Client: The target is a Sigma-70 family RNA polymerase sigma factor from Actinomycetes, and the binder is a 66-residue miniprotein.
Target sequence: MTPPSRPQQRAELRGALRANSEALLAYFERRVSPREDAADLLGDTMLHVWRRRRDLPPGDATQQRMWLFTIAGRVLANHRRSSRRRLALTERLRTHLTDAGAVPDPTEANAVRDAVLRLPPRHREIVTLVHWDGFTLAEAAEVLGLNQSTARSRYAAARTKLKNALMEPSRT
Starting binder: MARRRLSERERRAREVLEEAKRLFRQGRFREAFRLIYRFGRENGANREVPRMMYALYPLLEAAEED

A model of the two together, with the target as the first chain:
Amino acid sequence: MTPPSRPQQRAELRGALRANSEALLAYFERRVSPREDAADLLGDTMLHVWRRRRDLPPGDATQQRMWLFTIAGRVLANHRRSSRRRLALTERLRTHLTDAGAVPDPTEANAVRDAVLRLPPRHREIVTLVHWDGFTLAEAAEVLGLNQSTARSRYAAARTKLKNALMEPSRT
Amino acid sequence: MARRRLSERERRAREVLEEAKRLFRQGRFREAFRLIYRFGRENGANREVPRMMYALYPLLEAAEED
């Protein structure tokens, strides 16, 4: 029943960010282009997390991660709204954009990553929270603000789409 | 074996972090974060990027006290 002191809160916040910042950066890198925007969003997330630091769930690493990703999701949503405005203007001035997509090592991990990136956004979000960020499906549902039934349905559909993409008929 | 390269990378990371702190103190937050990110991409140091970015946290306390 004793609330943490302010130094304990700050140390716990830094610990949570240290534990999750790599996953948060990867979360943004998979969802934005150009890649430099991911650094902006991670930084914006860190600034918002600082502002909301009193809301950090004390003593629970899983709840802390979920809280961090909820903030990251809001930052991403705000970025997408602003980016749609900017891209609409840019597209009136330009006809083509260079894809900053991965020209990566052609490993199995890269093939899975590419297939995930081609998922519809709502399926991609739940899959990446579960498989890359270590959330259970129930936890990912809470992060995304979904009821459990919707999360299960989306996750199942996303897994089916991934399976089909990785087992393309041309390979069979 | 990679200890010399790691030492050079760590020295470069420290230099980049000092520049990022300078930008951060000036309120140029995005420039600071982008500098760190570019370092990670160009030097194979992606694992250092989040650590370097959260090292800016003590400066947030100072910025809020202005």
Structures and binding effects alike are predictions, obtained by scoring interfaces that a model generated; nothing here is measured.

Client: Trial 1 is F33D. F33 sits on the binder's helix 2, against the target's G43. Does this substitution reduce the binder's affinity for the target?

Consultant: Yes, the predicted affinity drops by a large margin, so the reference keeps F33. The model finds no placement for D33 that can be trusted, so there are no new contacts to read. A likely reason is that a small, negatively charged side chain replaces a large aromatic one, and does so near the target's acidic D44.

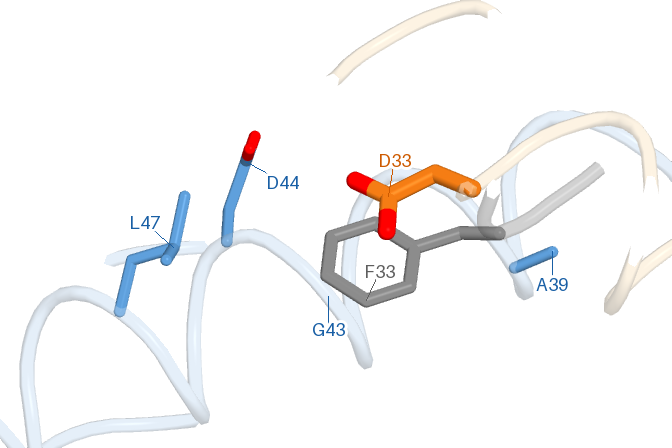
F33D, with the old side chain in gray, the new one in orange and the target's A39, G43, D44 and L47 in blue; the variant is laid onto the earlier design's pose. Throughout, dashed lines are the polar contacts of just the one model drawn; the text follows the consensus of the predictions, so the two can differ.

Client: Trial 2 is L60A. L60, on helix 3, rests on the target's L47 and W50. Would you say this raises, lowers or preserves binding?

Consultant: It is predicted to preserve it, about level with the reference, which stays unchanged. A60 makes no lasting contact with the target, so the contacts alone don't explain why so little is lost. Perhaps L60 contributes only modestly in this pose.

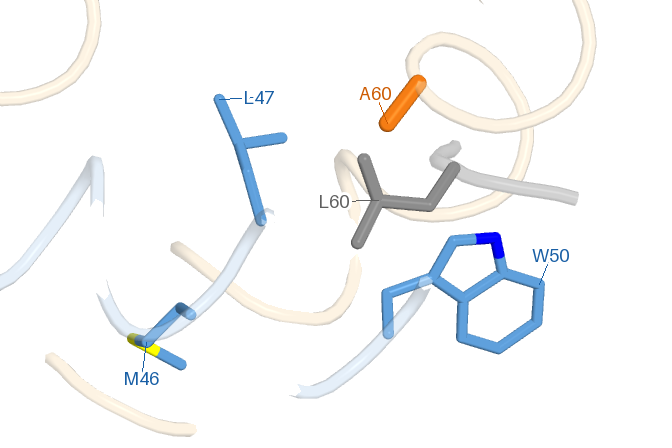
L60A beside the target's M46, L47 and W50.

Client: Trial 3 is R34K. On helix 2, R34 packs against the target's E36 and D40 and forms salt bridges with D37 and D40. Does the change compromise binding relative to the reference?

Consultant: No, the prediction is that it matches the reference, and R34 stays. K34 keeps its packing and its salt bridge with D40, but gives up E36 and D37. Elsewhere, the binder's M53 gains contact with the target's A39. The likely reason is that lysine preserves the positive charge this acidic patch attracts.

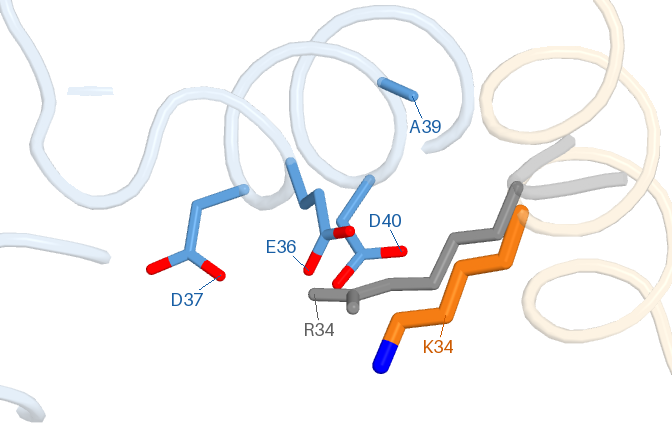
R34K beside the target's E36, D37, A39 and D40.

Client: Trial 4 is Y57K. Y57, on helix 3, packs among the target's L13, L17, M46 and W50, and its side chain hydrogen-bonds to the backbone of M46. Does the substitution reduce affinity?

Consultant: Yes, affinity is expected to fall, and the reference keeps Y57. The model gives K57 no dependable position. It seems likely that a flexible, charged chain is a poor substitute for an aromatic ring among such largely apolar neighbours.

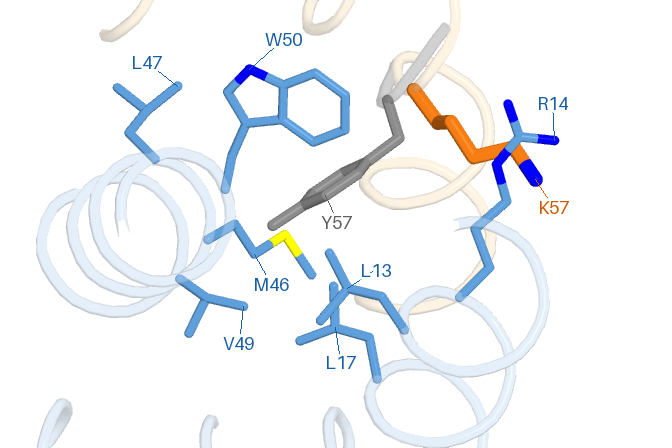
Y57K beside the target's L13, R14, L17, M46, L47, V49 and W50, with the variant laid onto the earlier design's pose.

Client: Trial 5 is E61Y. E61 is also on helix 3, packed against the target's R10 and W50 and salt-bridged to R10. Does it raise, lower or preserve binding?

Consultant: It is predicted to raise it, so the design with Y61 becomes the reference. Y61 still packs on R10 and W50, though the salt bridge is gone, and the binder's Y54 now also reaches the target's L17. One inference is that the larger aromatic surface beside W50 makes up for the lost charge pairing in this pose.

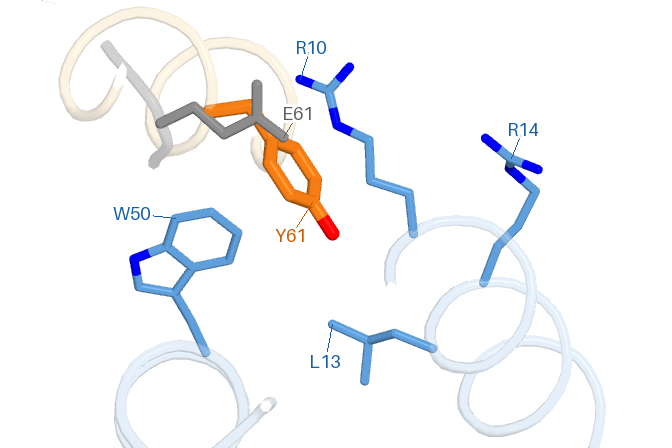
E61Y beside the target's R10, L13, R14 and W50.

Client: Trial 6 joins two substitutions, F24M + N46R. F24, on helix 1, packs on the target's L47, while N46, on helix 3, has no lasting contact. Does the pair compromise binding relative to the reference?

Consultant: No, the pair is a predicted improvement, and both substitutions are carried forward alongside Y61. M24 loses the contact with L47, while R46 forms a salt bridge with the target's E29. The whole pose also shifts: the binder's F33 gains A39 and L60 gains M46, while F29 and F33 both leave L47. The new charge pair may well help, but the two changes arrive together, so neither can be given the credit.

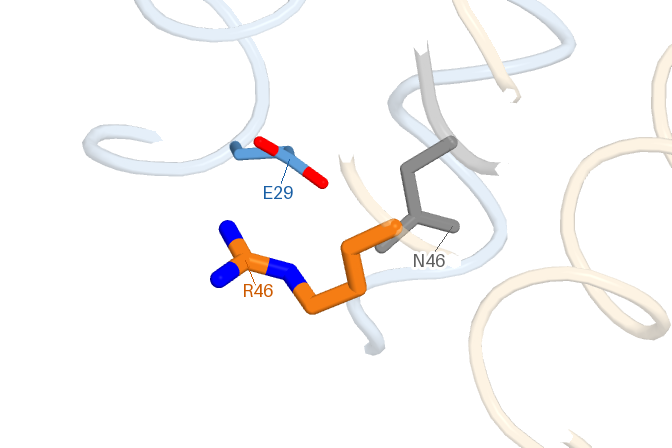
N46R, from the pair F24M + N46R, beside the target's E29.

Client: Trial 7 returns to helix 2 with F33R. In the new reference, F33 packs on the target's A39 and G43. Does this reduce affinity?

Consultant: Yes, by a large margin in the prediction, so F33 remains. R33 still touches A39 and G43 and even adds a salt bridge with the target's D44. The pose shifts again, and the binder's Y57 loses L17 while L60 loses L47. Since favorable charge doesn't rescue the design, the likelier need here is for an apolar aromatic side chain.

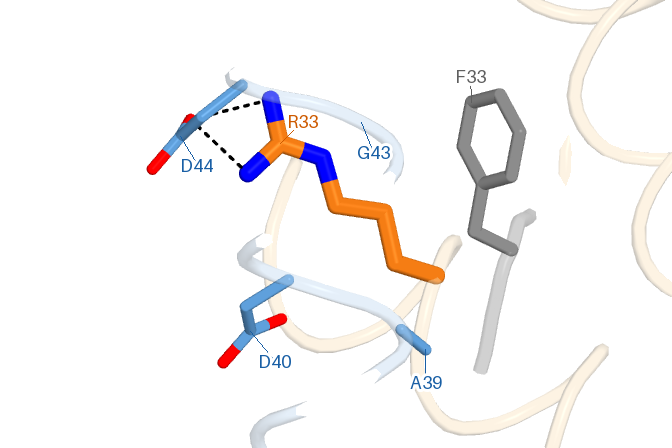
F33R beside the target's A39, D40, G43 and D44.

Client: Trial 8 is R30A + R46S. R30, on helix 2, packs on the target's D40 and is salt-bridged to D40 and D44; R46 holds its salt bridge with E29. Does the pair raise, lower or preserve binding?

Consultant: It is predicted to lower it greatly, and both arginines stay in the reference. A30 still touches D40 but can form no salt bridge, and S46 has no steady contact. Losing positive charge opposite three acidic residues is a reasonable explanation, though this trial can't divide the loss between the two positions.

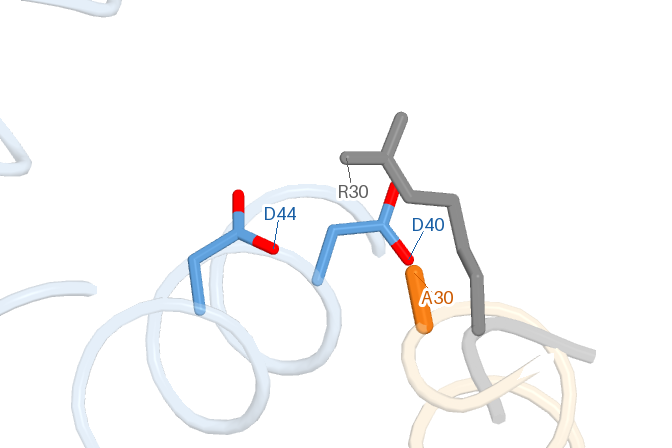
R30A, from the pair R30A + R46S, beside the target's D40 and D44.

Client: Trial 9 is Y61E, which puts glutamate back at position 61. In the current pose, Y61 packs on the target's L17, M46 and W50 and hydrogen-bonds to the backbone of M46. Does it compromise binding relative to the reference?

Consultant: No, it is a predicted improvement, and the design with E61, M24 and R46 becomes the reference. E61 packs on the target's R10 and W50 and forms salt bridges with R10 and R14. The binder's F33 also gains M46, and M53 gains L25 and L42. The probable reason is that a negative side chain pairs with two arginines in this shifted pose, whereas the starting pose offered it only one.

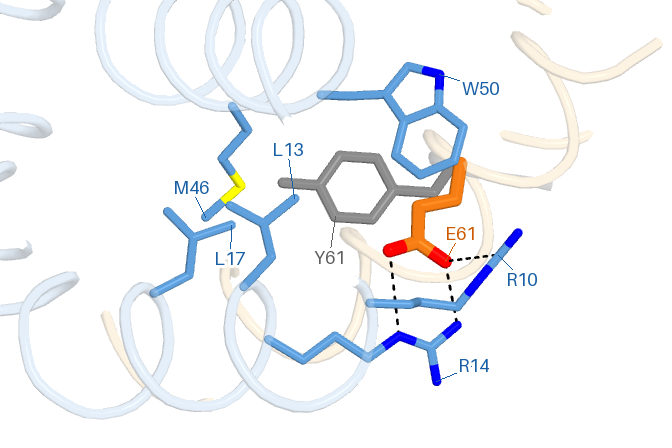
Y61E beside the target's R10, L13, R14, L17, M46 and W50.

Client: Trial 10 is R30D. R30 still packs on the target's D40, with salt bridges to D40 and D44. Does the substitution reduce affinity?

Consultant: Yes, the predicted loss is large, and R30 is retained. D30 sits near D44, placing two negative charges close together. Repulsion there, along with the missing salt bridges, is the natural inference. The binder's F33 also loses A39, and M53 loses L25.

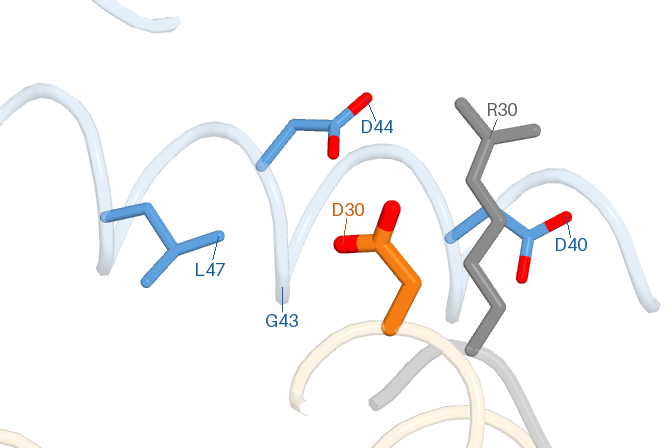
R30D beside the target's D40, G43, D44 and L47.

Client: Trial 11 is E64K, towards the end of helix 3. E64 packs on the target's L47 and W50 and forms a salt bridge with R51. Is binding raised, lowered or preserved?

Consultant: Preserved, according to the prediction, and the reference keeps E64. K64 still packs on L47 and W50 but has no salt bridge with R51. The retained packing may be what matters most at this position, with the charge pair adding little.

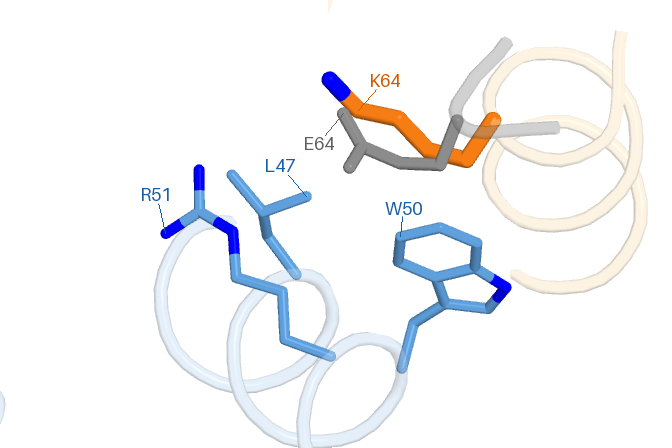
E64K beside the target's L47, W50 and R51.

Client: Trial 12 is F33I. F33 now packs on the target's A39, G43 and M46. Does isoleucine compromise binding relative to the reference?

Consultant: Yes, it is predicted to compromise it severely, so F33 stays. I33 touches only A39. Some neighbours find new partners, such as the binder's F29 on G43, but R30 no longer packs on D40 and M53 loses both L25 and A39. Isoleucine is apolar but smaller and not aromatic, so it probably fills this site less well.

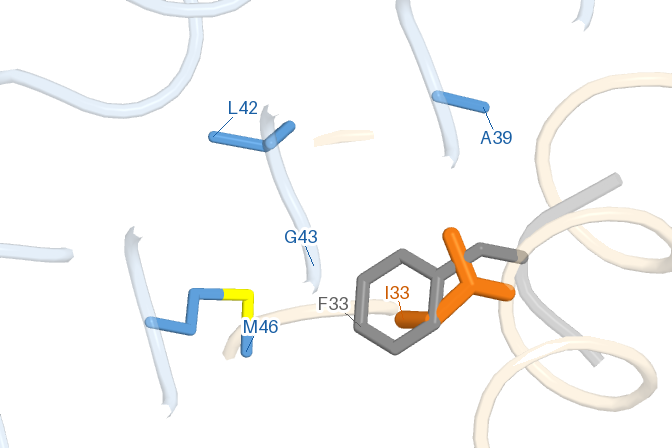
F33I beside the target's A39, L42, G43 and M46.

Client: Trial 13 is R34H. R34 still packs on the target's E36 and D40, with salt bridges to D37 and D40. Does histidine there reduce affinity?

Consultant: Yes, affinity is expected to fall, and R34 remains. H34 packs on D40 and hydrogen-bonds to it, but E36, D37 and the salt bridges are all lost. Histidine is shorter than arginine and often uncharged, which probably suits it less well to an acidic patch.

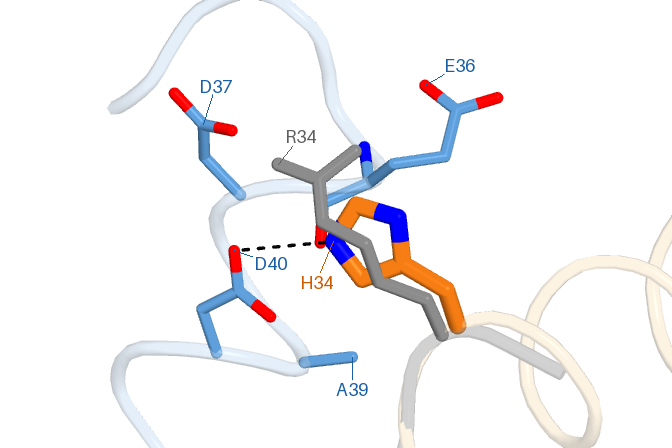
R34H beside the target's E36, D37, A39 and D40.

Client: Trial 14 is L60F. In this pose, L60 packs on the target's M46 and L47. Does phenylalanine raise, lower or preserve binding?

Consultant: It is predicted to preserve it, leaving the reference as it was. F60 keeps M46 and L47 and adds G43. The larger apolar side chain appears to be accommodated, though its extra contact brings no predicted gain.

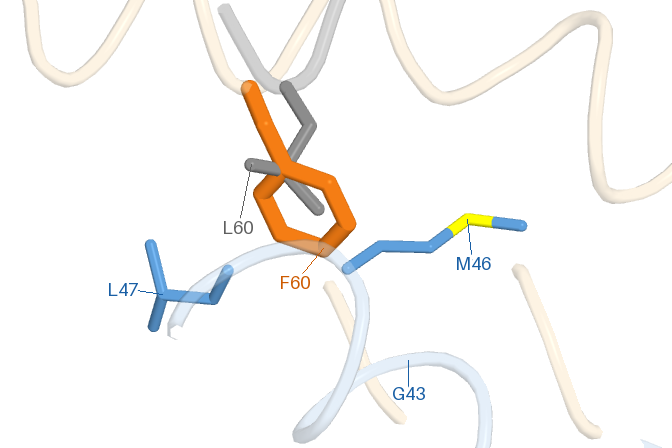
L60F beside the target's G43, M46 and L47.

Client: Trial 15 is Y57V. Y57 packs on the target's R14, L17 and M46. Does valine compromise binding relative to the reference?

Consultant: Yes, the predicted loss is large, and Y57 is kept. V57 holds on to L17 alone. The binder's R30 also loses its salt bridge with D40, and E61 loses the one with R10. Valine is probably too small to span the surface that tyrosine covers.

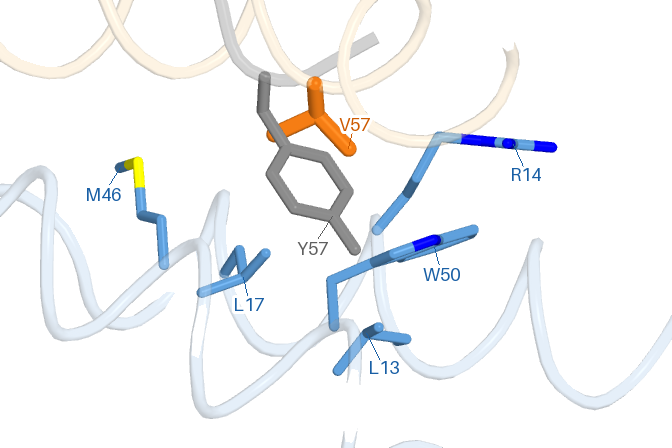
Y57V beside the target's L13, R14, L17, M46 and W50.

Client: Trial 16 is L60Y, with L60 again resting on the target's M46 and L47. Does this one reduce affinity?

Consultant: Yes, and the predicted fall is large, so L60 stays. Y60 keeps both contacts and hydrogen-bonds to the backbone of G43, yet the binder's M53 loses L25 and Y57 loses R14. Since phenylalanine was tolerated here, the added polar hydroxyl is a plausible culprit, though the contacts don't settle it.

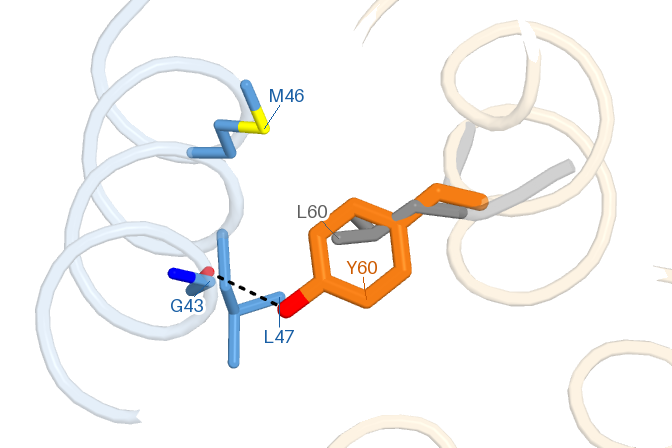
L60Y beside the target's G43, M46 and L47.

Client: Trial 17 is Y57L + L60V. Y57 packs on the target's R14, L17 and M46, and L60 on M46 and L47. Is binding raised, lowered or preserved?

Consultant: Lowered, by prediction, so neither substitution is adopted. L57 moves onto M46, L47 and W50, with its own backbone hydrogen-bonded to W50, while V60 reaches only L47. The binder's F33 loses A39 and M46. Two smaller side chains may leave the interface less well filled, but the trial can't say which one costs more.

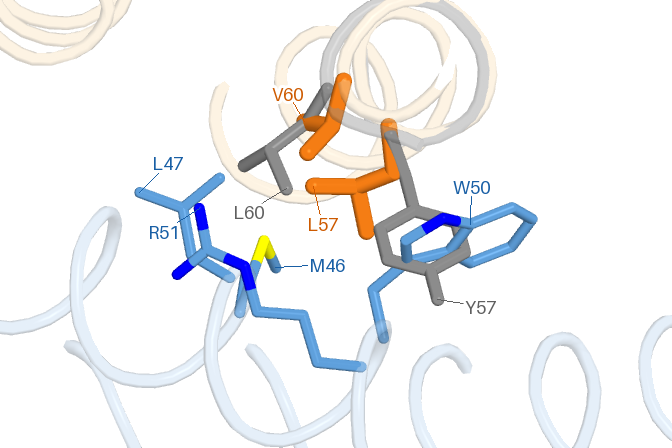
Y57L + L60V beside the target's M46, L47, W50 and R51, with the old binder laid onto the new pose.

Client: Trial 18 is R34M + E61K. R34 packs on the target's E36 and D40 and salt-bridges D37 and D40; E61 packs on R10 and W50 and salt-bridges R10 and R14. Does the pair compromise binding relative to the reference?

Consultant: Yes, severely in the prediction, and both original residues stay. M34 touches only E36, and K61 only W50. Every salt bridge at the two positions is gone, and K61 brings positive charge to a region with two target arginines. Lost charge pairing is the likely reason, with the shares undivided.

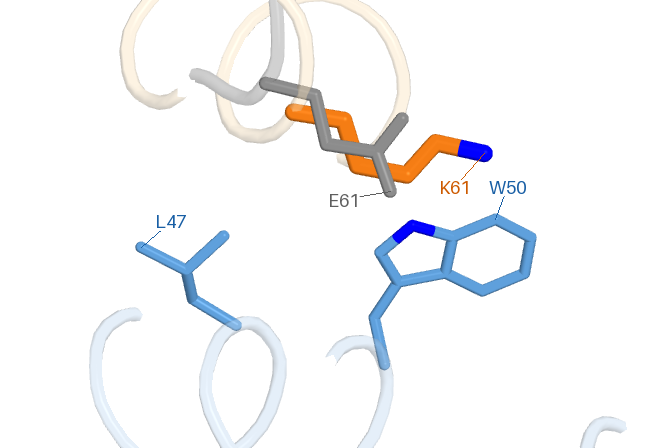
E61K, from the pair R34M + E61K, beside the target's L47 and W50, with the old binder laid onto the new pose.

Client: Trial 19 is F33R + Y54F. F33 packs on the target's A39, G43 and M46. Y54, on helix 3, packs on R14, L17 and R18 and hydrogen-bonds to the backbone of R14. Does the pair reduce affinity?

Consultant: Yes, by a large predicted margin, and the reference is unchanged. R33 loses M46 but gains a salt bridge with D44 and a hydrogen bond to the backbone of D40. F54 keeps its packing and adds M46, without the hydrogen bond. F33R alone was also predicted to be very costly in an earlier reference, so it may account for much of this; the effect of Y54F remains unknown.

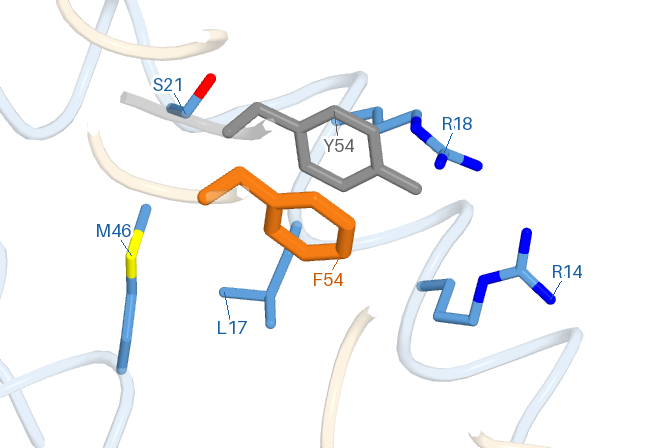
Y54F, from the pair F33R + Y54F, beside the target's R14, L17, R18, S21 and M46.

Client: Which design is the overall best, and how does it differ from the start?

Consultant: It is the reference set in trial 9. It differs from the start only by F24M + N46R, because position 61 went to tyrosine and then back to glutamate. It is predicted to bind far better than the starting design.
Final binder: MARRRLSERERRAREVLEEAKRLMRQGRFREAFRLIYRFGRENGARREVPRMMYALYPLLEAAEED

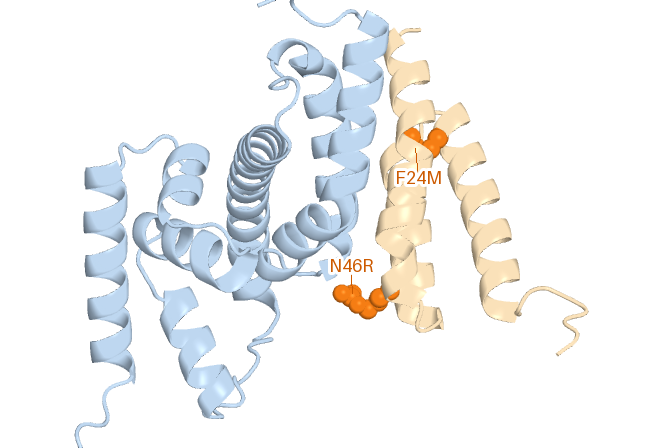
The whole final complex, with the target in pale blue, the binder in pale orange and the side chains that differ from the start, M24 and R46, as orange spheres.

Client: So what does this target want from a binder?

Consultant: The predictions favor an aromatic, apolar centre flanked by matched charges. At position 33, keep phenylalanine against the target's A39, G43 and M46: aspartate, arginine and isoleucine are all predicted to be very costly. At 57, keep tyrosine over R14, L17 and M46; lysine and valine both lose out, and so does leucine, though it was tried only together with L60V.

Around that centre, positive side chains suit the target's acidic residues. Position 30 favors arginine near D40 and D44, and aspartate should be avoided. Position 34 favors arginine or lysine near D37 and D40, while histidine is weaker. Arginine at 46 can pair with E29, but its own contribution is unresolved, because it was only ever changed together with another residue.

On the opposite side, glutamate at 61 suits R10 and R14 in the final pose. Tyrosine was favored there in the starting pose, so that preference depends on context. Position 60 is more forgiving: alanine was tolerated in the starting design and phenylalanine in the final one, but tyrosine is best avoided. Position 64 accepts either glutamate or lysine.

The broader lesson is that a new contact is not necessarily a gain. Arginine at 33 and tyrosine at 60 both formed extra polar interactions, yet both are predicted to weaken binding substantially.